Q: A methionine between two short, glycine-containing stretches marks this site on the target, a porin from Microvirga, possibly just one domain of it.

Target sequence: MTKIGLIVGAGLAAWLLAGSEANAADCIVPPTYINGYLSEVEGEMTVKAGKGCGFGLNGIEGAIDEAVIVQKPKVGMAGVRGLTPYYVAKPGYQGPDEFSYAFIGTGRHGGPMRVVFKRKVTVVP

Starting minibinder, 63 residues: QPGAKFYFDRAERADGTYDYDELRRLIRAYGRQRGETEEEIDEFFEALKRFLEEERARRLAAQ

This is the structural model for those sequences.
């Protein structure tokens, strides 16, 4: 006994263009797994000299109350705009740098959140 | 919030534009503290200005 099932195709959802991240053009910041609401994560990144990167908090639901620079870079400049940490690489420099920033707030469970990112920077042309 | 908001928040106006004279003053003070030359400071300021303008444009486009 053979039945031809009519597959009711829902219309294909239009592809949502993910918002472009400037990091793909000027910065390469590989994804990093965050292991909890009170954690420190180390990661490498690459940035073109004289260009900048902004950073977000991915992989944990919650509310960010504050973003801060924990360790200032030796070569570049780091800062925070609102709740978004930024790094700008020194023009004309090639080589290593490092800095750290943190997101501070409230996790989805209602308790405290503090996630520190330690960045090992390679500045390229 | 010390050094972290030094370069961006202090120079940002309520309408989201930047006071680049204030930003230059802040960058110059920081660069001199690190022993940078005036030329290095000026180049850094121009790079930061460009970054802030590009970041603002991306932010507005995402609204």
């Amino acid at each position: 006994m053979t039945k031809i099932g009519l597959i009711v195709g829902a219309g294909l959802a239009a592809w949502l263009l993910a918002g472009s991240e400037a990091n793909a053009a000027d910065c390469i910041v590989p994804p990093t797994y965050i292991n909890g609401y009170l954690s420190e994560v180390e990661g490498e990144m690459t940035v073109k000299a004289g260009k900048g990167c902004g950073f977000g908090l991915n992989g944990i639901e919650g509310a960010i109350d504050e973003a801060v620079i924990v360790q200032k870079p030796k070569v570049g400049m780091a800062g925070v705009r609102g709740l978004t940490p930024y790094y700008v690489a020194k023009p004309g420099y090639q080589g290593p740098d490092e800095f750290s920033y943190a997101f501070i707030g409230t996790g989805r469970h209602g308790g405290p959140m503090r996630v520190v990112f330690k960045r090992k920077v390679t500045v390229v042309p | 919030q010390p050094g972290a908001k030094f370069y961006f928040d202090r120079a940002e106006r309520a309408d989201g534009t930047y006071d680049y004279d204030e930003l230059r003053r802040l960058i110059r003070a920081y660069g001199r503290q690190r022993g940078e030359t005036e030329e290095e400071i000026d180049e850094f300021f121009e790079a930061l200005k460009r970054f802030l303008e590009e970041e603002r444009a991306r932010r507005l486009a995402a609204q």

How do they meet?

A: The structures and binding effects discussed here are inferred by computation, not observed. That methionine, target Met77, touches binder Ile27 and Tyr30 on helix 1 and Phe44 on helix 2. Helix 2 also runs past target Tyr86, Val88, Lys90 and Pro91, while a binder loop reaches target Arg81. Each step edits the parent, meaning the best binder so far.

Q: If we make E12P/R58K, do we lose affinity?

A: Yes, predicted affinity falls, and the parent stays. Proline removes the salt bridge from loop residue Glu12 to target Arg81, and binder Glu55 loses its hydrogen bond to target Tyr86. Position 58 on helix 2 has no lasting contact either way, so the lost charge pair is a plausible cause, though not an isolated one.

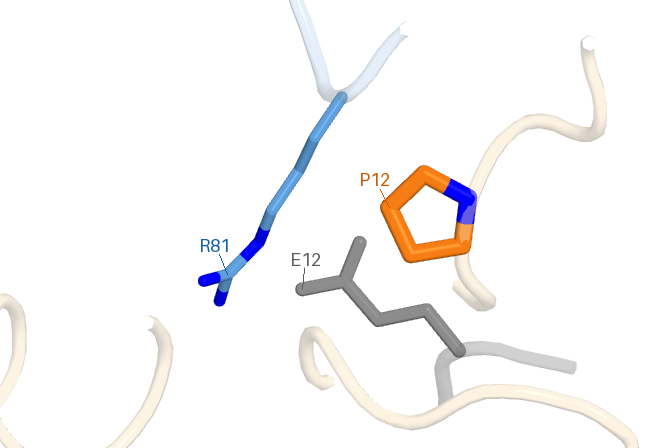
E12P beside target Arg81, with the old side chain gray, the new one orange and the target blue. Dashes in these pictures mark polar contacts in a single prediction; the text goes by what most predictions agree on, which may be fewer bonds.

Q: True or false: R50M/F51M would boost the binder's affinity.

A: False; modelled affinity goes down, and both edits are dropped. On helix 2, Met50 relieves a like-charge approach to target Lys51, and Met51 keeps phenylalanine's contacts with target Gly52, Cys53, Tyr86 and Val88. Binder Phe44, however, slips off target Val88 and Ala89, which may outweigh the relief.

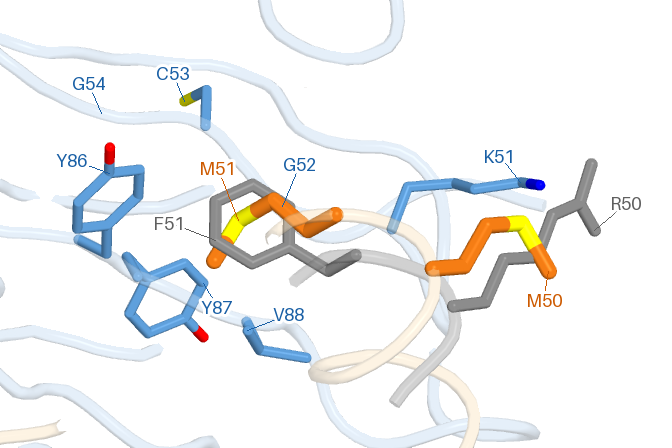
R50M/F51M near target Lys51, Gly52, Cys53, Tyr86 and Val88.

Q: How would you describe the impact of F51T/R58P on binding?

A: Strongly negative in the prediction, so the parent stands. No reliable bound arrangement emerges, leaving no contacts to compare. Threonine may be too small to replace the Phe51 ring against target Tyr86 and Val88, and proline may disrupt helix 2.

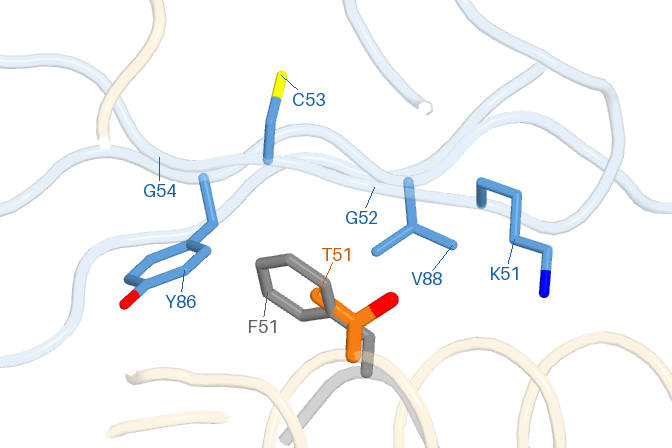
F51T with target Gly52, Cys53, Tyr86 and Val88.

Q: Tell me if L48I compromises binding.

A: It doesn't; it strengthens predicted binding and joins the parent. Leu48 on helix 2 only grazes target Val88, whereas Ile48 rests against both Val88 and Met77. The side chains are equal in size, so isoleucine's branch nearer the backbone probably fits this hydrophobic patch better.

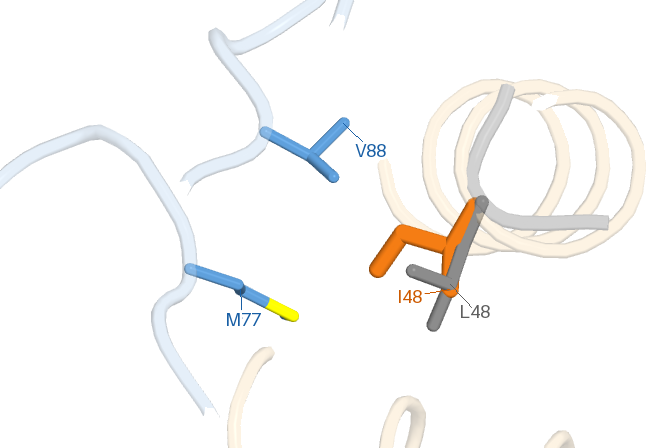
L48I beside target Met77 and Val88.

Q: Rank F44D against the parent: which binds more strongly?

A: The parent is predicted to, and it stays. Phe44 on helix 2 spreads across target Gly76, Met77 and the run from Val88 to Pro91. Aspartate keeps Met77 and forms a salt bridge with Lys90 but gives up the rest. A charge pair apparently cannot repay the loss of that broad nonpolar cover.

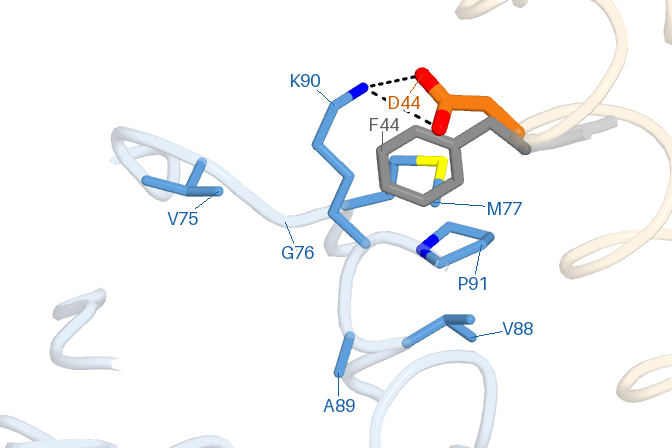
F44D among target Gly76, Met77, Val88, Lys90 and Pro91.

Q: If we make K5E/Y30R, do we lose affinity?

A: No, we are predicted to gain it, and both edits carry forward. In the loop, Glu5 still touches target Lys72 but ends the like-charge pairing. On helix 1, Arg30 keeps target Met77 and trades tyrosine's contacts with Lys72 and Pro73 for hydrogen bonds to the Val75 and Gly76 backbone, taking these over from binder Arg34. Either the charge relief or arginine's suitability for backbone carbonyls could be responsible.

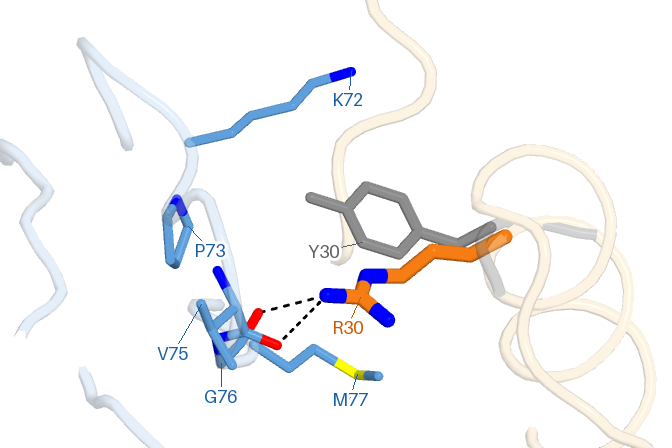
Y30R with target Lys72, Pro73, Val75, Gly76 and Met77.

Q: True or false: E5K/F8W would boost affinity.

A: False; computed affinity stays about level, and the parent is retained. Lys5 lets go of target Lys72. In the same loop, Trp8 gains target Ala78 and Val88 but loses phenylalanine's Tyr86 contact and backbone hydrogen bond with Val80. The gains and losses may cancel.

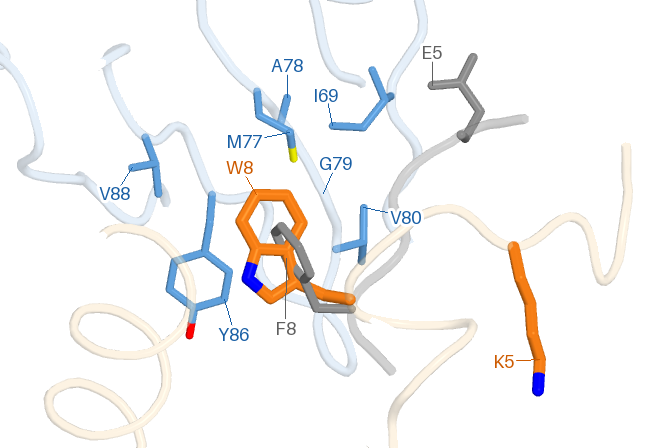
E5K/F8W near target Met77, Ala78, Gly79, Val80, Tyr86 and Val88.

Q: How would you describe the impact of E43L/A47S?

A: Negligible, the prediction suggests, so neither is kept. Leu43 sits more loosely on target Pro91 than glutamate does, while Ser47 meets target Gly50 and Pro91 just as alanine does. This part of helix 2 seems tolerant of changes in polarity.

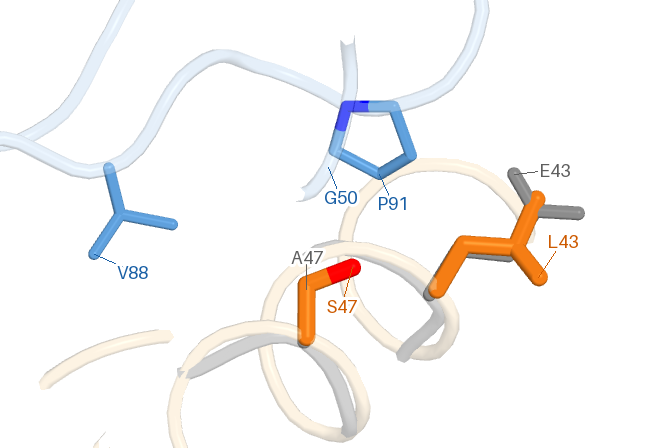
E43L/A47S beside target Gly50, Val88 and Pro91.

Q: Tell me if Y18F/F44M compromises binding.

A: Yes, modelled binding is compromised, and the parent stays. Loop residue Phe18 lies closer against target Arg81 than tyrosine does. Met44 holds target Met77, Val88 and Lys90 but loses Gly76, Ala89 and Pro91. That echoes F44D and suggests the flat ring matters, although Y18F could contribute.

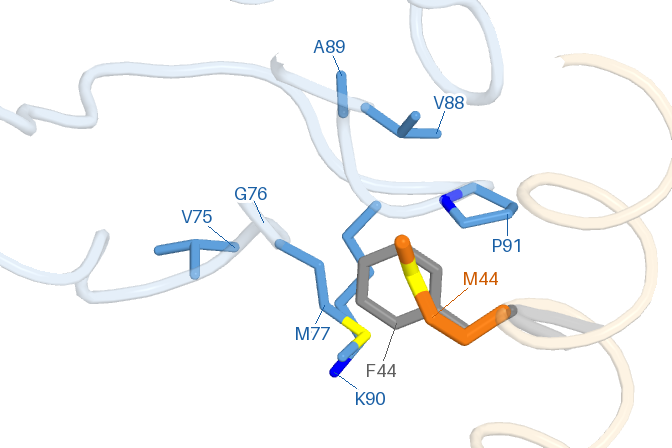
F44M among target Gly76, Met77, Val88, Ala89, Lys90 and Pro91.

Q: Rank Y7V/A47V against the parent: which binds more strongly?

A: Neither; they look equivalent in the prediction, so nothing changes. Val7 gives up the loop tyrosine's contact with target Val80, and Val47 keeps alanine's contacts with target Gly50 and Pro91. The Tyr7 ring appears dispensable, at least in this pairing.

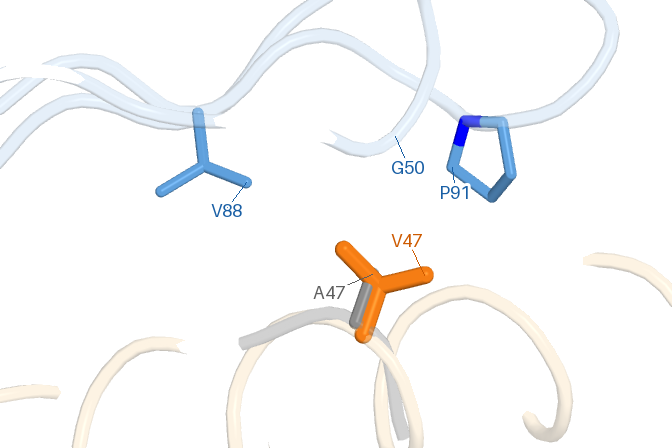
A47V beside target Gly50, Val88 and Pro91.

Q: If we make A4Q, do we lose affinity?

A: No, predicted affinity is kept, though the edit is not adopted. Loop residue Ala4 only brushes target Lys72, and glutamine finds no stable partner, so little changes at the interface.

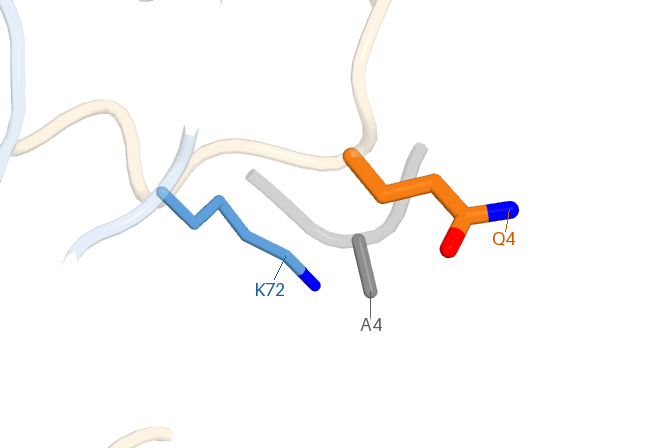
A4Q near target Lys72.

Q: True or false: E5K/F51G would boost affinity.

A: False; expected affinity drops sharply, and the parent stands. The binder has no dependable placement on the target. Glycine removes the side chain covering target Gly52, Cys53, Tyr86 and Val88, and may loosen helix 2. Since E5K is tolerated alongside F8W, F51G is the likelier cause.

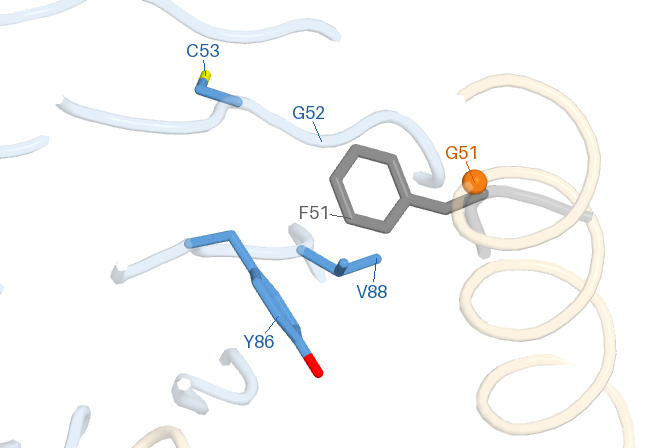
F51G laid onto the parent's pose, with target Gly52, Cys53, Tyr86 and Val88.

Q: How would you describe the impact of A47H?

A: Very negative, as modelled, so alanine stays. His47 still touches target Gly50 and Pro91. Elsewhere, binder Arg30 loses its hydrogen bond to target Val75, and binder Arg50 leaves target Lys51. These shifts hardly explain so large a drop. With serine and valine tolerated, histidine may simply be too bulky for helix 2 to seat well.

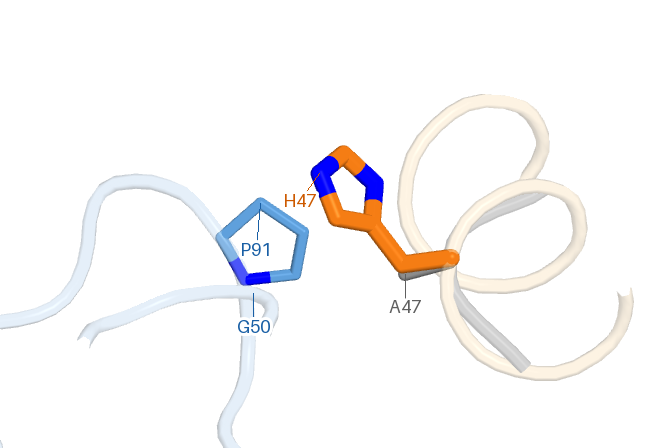
A47H beside target Gly50 and Pro91.

Q: Tell me if A4Q/E36D compromises binding.

A: It doesn't; computed binding strengthens, and this becomes the parent. Gln4 again has no lasting contact, and loop position 36 swaps a faint touch on target Lys90 for one on Met77. Binder Arg30 shifts from target Val75 toward Lys72 and the Pro73 backbone, while binder Glu5 and Phe6 lose contacts. A4Q alone is neutral, which points to E36D or the combination, but the contacts offer no clear reason.

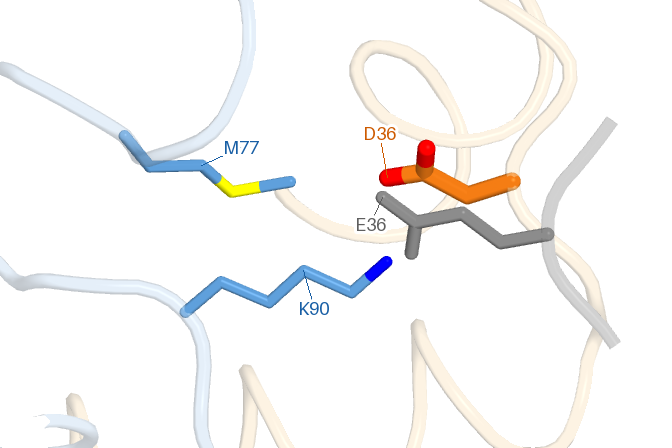
E36D with target Met77 and Lys90.

Q: Rank E12Q/E40Q against the parent: which binds more strongly?

A: The parent, by prediction, and it is retained. Loop residue Glu12 loses its salt bridge to target Arg81, and Glu40 on helix 2 loses its bridge to target Lys90, though Gln40 still touches it. Glutamine is similar in size, so the missing charge probably matters, at one position or both. A new bridge from binder Glu55 to Arg81 seems not to compensate.

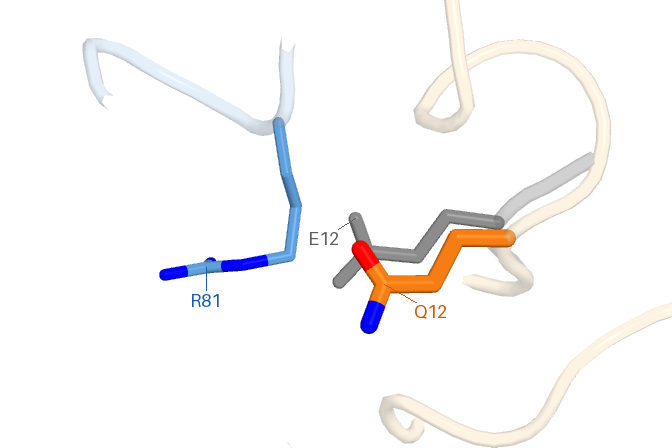
E12Q beside target Arg81.

Q: If we make F8W/F51M, do we lose affinity?

A: No, we gain predicted affinity, and both edits enter the parent. Trp8 stays on target Ala78 and Gly79, exchanging packing against Val80 and Tyr86 for a backbone hydrogen bond with Val80. Met51 keeps target Gly52, Tyr86 and Val88 but releases Cys53. Neither edit brings a gain in its earlier pairing, so context seems important; perhaps flexible methionine accommodates the larger ring nearby.

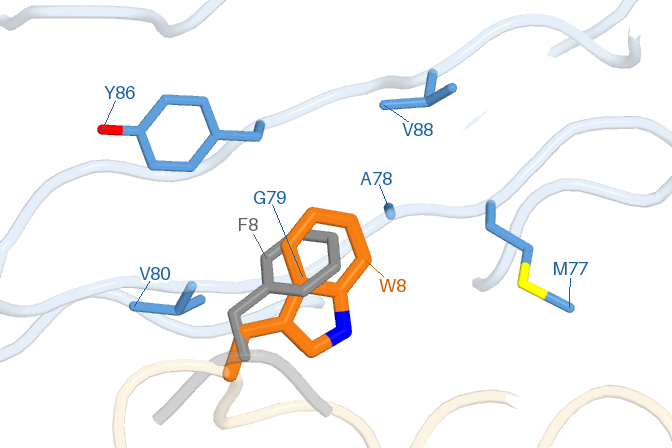
F8W with target Ala78, Gly79, Val80 and Tyr86.

Q: True or false: F44W/R59K would boost affinity.

A: False; modelled affinity goes far down, and both are discarded. Trp44 adds target Val88 and Ala89 to phenylalanine's contacts, and Lys59 on helix 2 withdraws from the like-charged target Arg81. Both look helpful, so these contacts don't explain the result. Binder Arg34 does lose its hold on target Lys74, hinting that the larger ring may disturb the neighbouring fit.

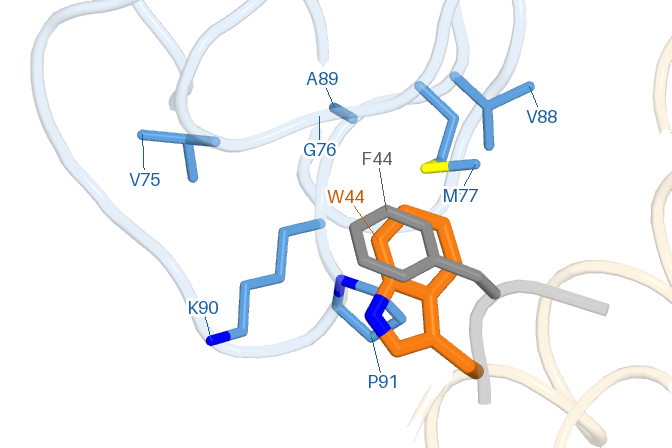
F44W among target Gly76, Met77, Val88, Ala89, Lys90 and Pro91.

Q: How would you describe the impact of E43N?

A: Most likely negligible, going by the prediction, so Glu43 stays. Asparagine lies against target Pro91 as glutamate does, and binder Ala47 regains target Gly50. The Pro91 contact apparently needs no charge.

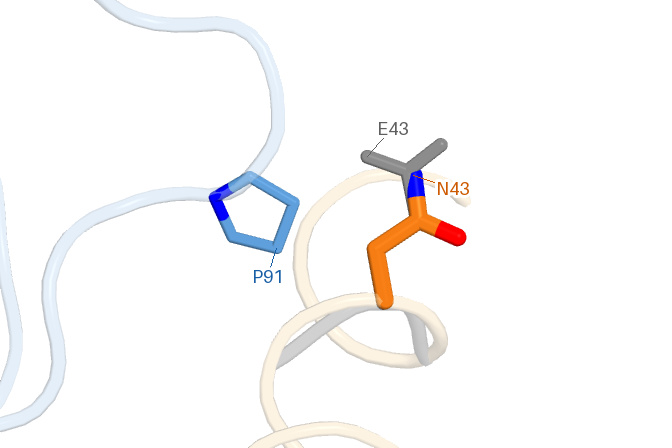
E43N beside target Pro91.

Q: Tell me if D9E/M51F compromises binding.

A: No, predicted binding is intact but no better, so the parent remains. In the loop, Glu9 keeps target Arg81 but loses aspartate's hydrogen bond to the Gly82 backbone. Phe51 recovers target Cys53, and binder Trp8, Ala47 and Leu52 gain packing. The edits may offset each other, or both may be neutral.

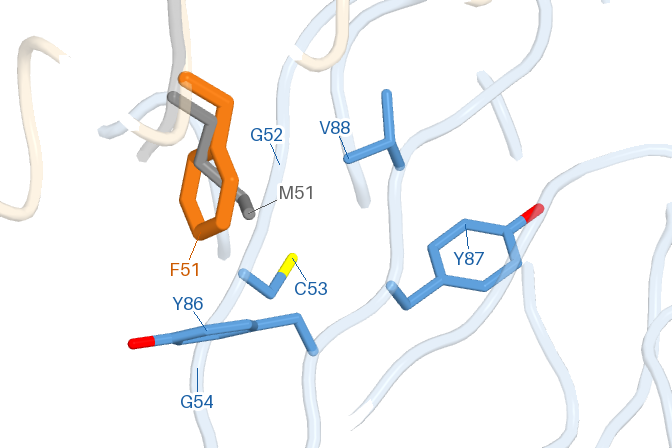
M51F with target Gly52, Cys53, Tyr86 and Val88.

Q: Which design is best overall?

A: The one carrying A4Q/K5E/F8W/Y30R/E36D/L48I/F51M. It is predicted to bind far better than the start, with a confidently modelled interface.

Its sequence: QPGQEFYWDRAERADGTYDYDELRRLIRARGRQRGDTEEEIDEFFEAIKRMLEEERARRLAAQ

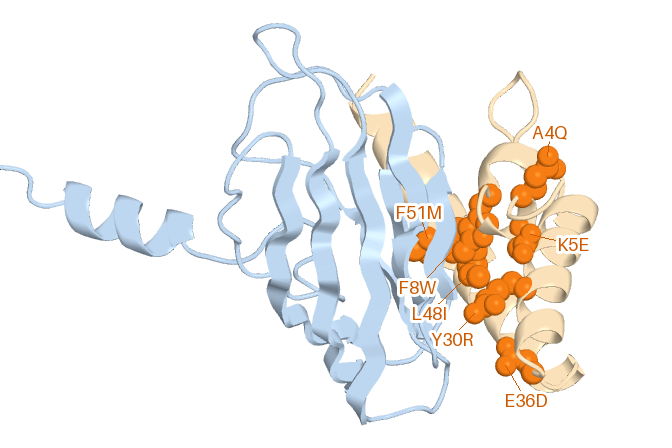
The whole final complex, with the target pale blue, the binder pale orange and side chains that differ from the start as orange spheres.

Q: What does this target want from a binder?

A: The predictions favor a closely sized hydrophobic face on helix 2, laid over target Met77, Tyr86, Val88 and Pro91. On the binder, that means phenylalanine at 44, something small at 47, isoleucine at 48, and methionine or phenylalanine at 51, depending on context. An aromatic ring at loop position 8 covers the target strand around Gly79, and binder Ile27 adds to the packing on Met77.

Around that core, they favor acidic binder residues facing the target's basic ones, Glu12 to Arg81 and Glu40 to Lys90, with binder Arg30 and Arg34 along the target loop from Lys72 to Gly76. Binder positions 4, 7 and 43 appear forgiving. The predictions argue against replacing Phe44, putting histidine at 47, shrinking 51 to threonine or glycine, or neutralizing the salt bridges, though several of those warnings rest on paired edits.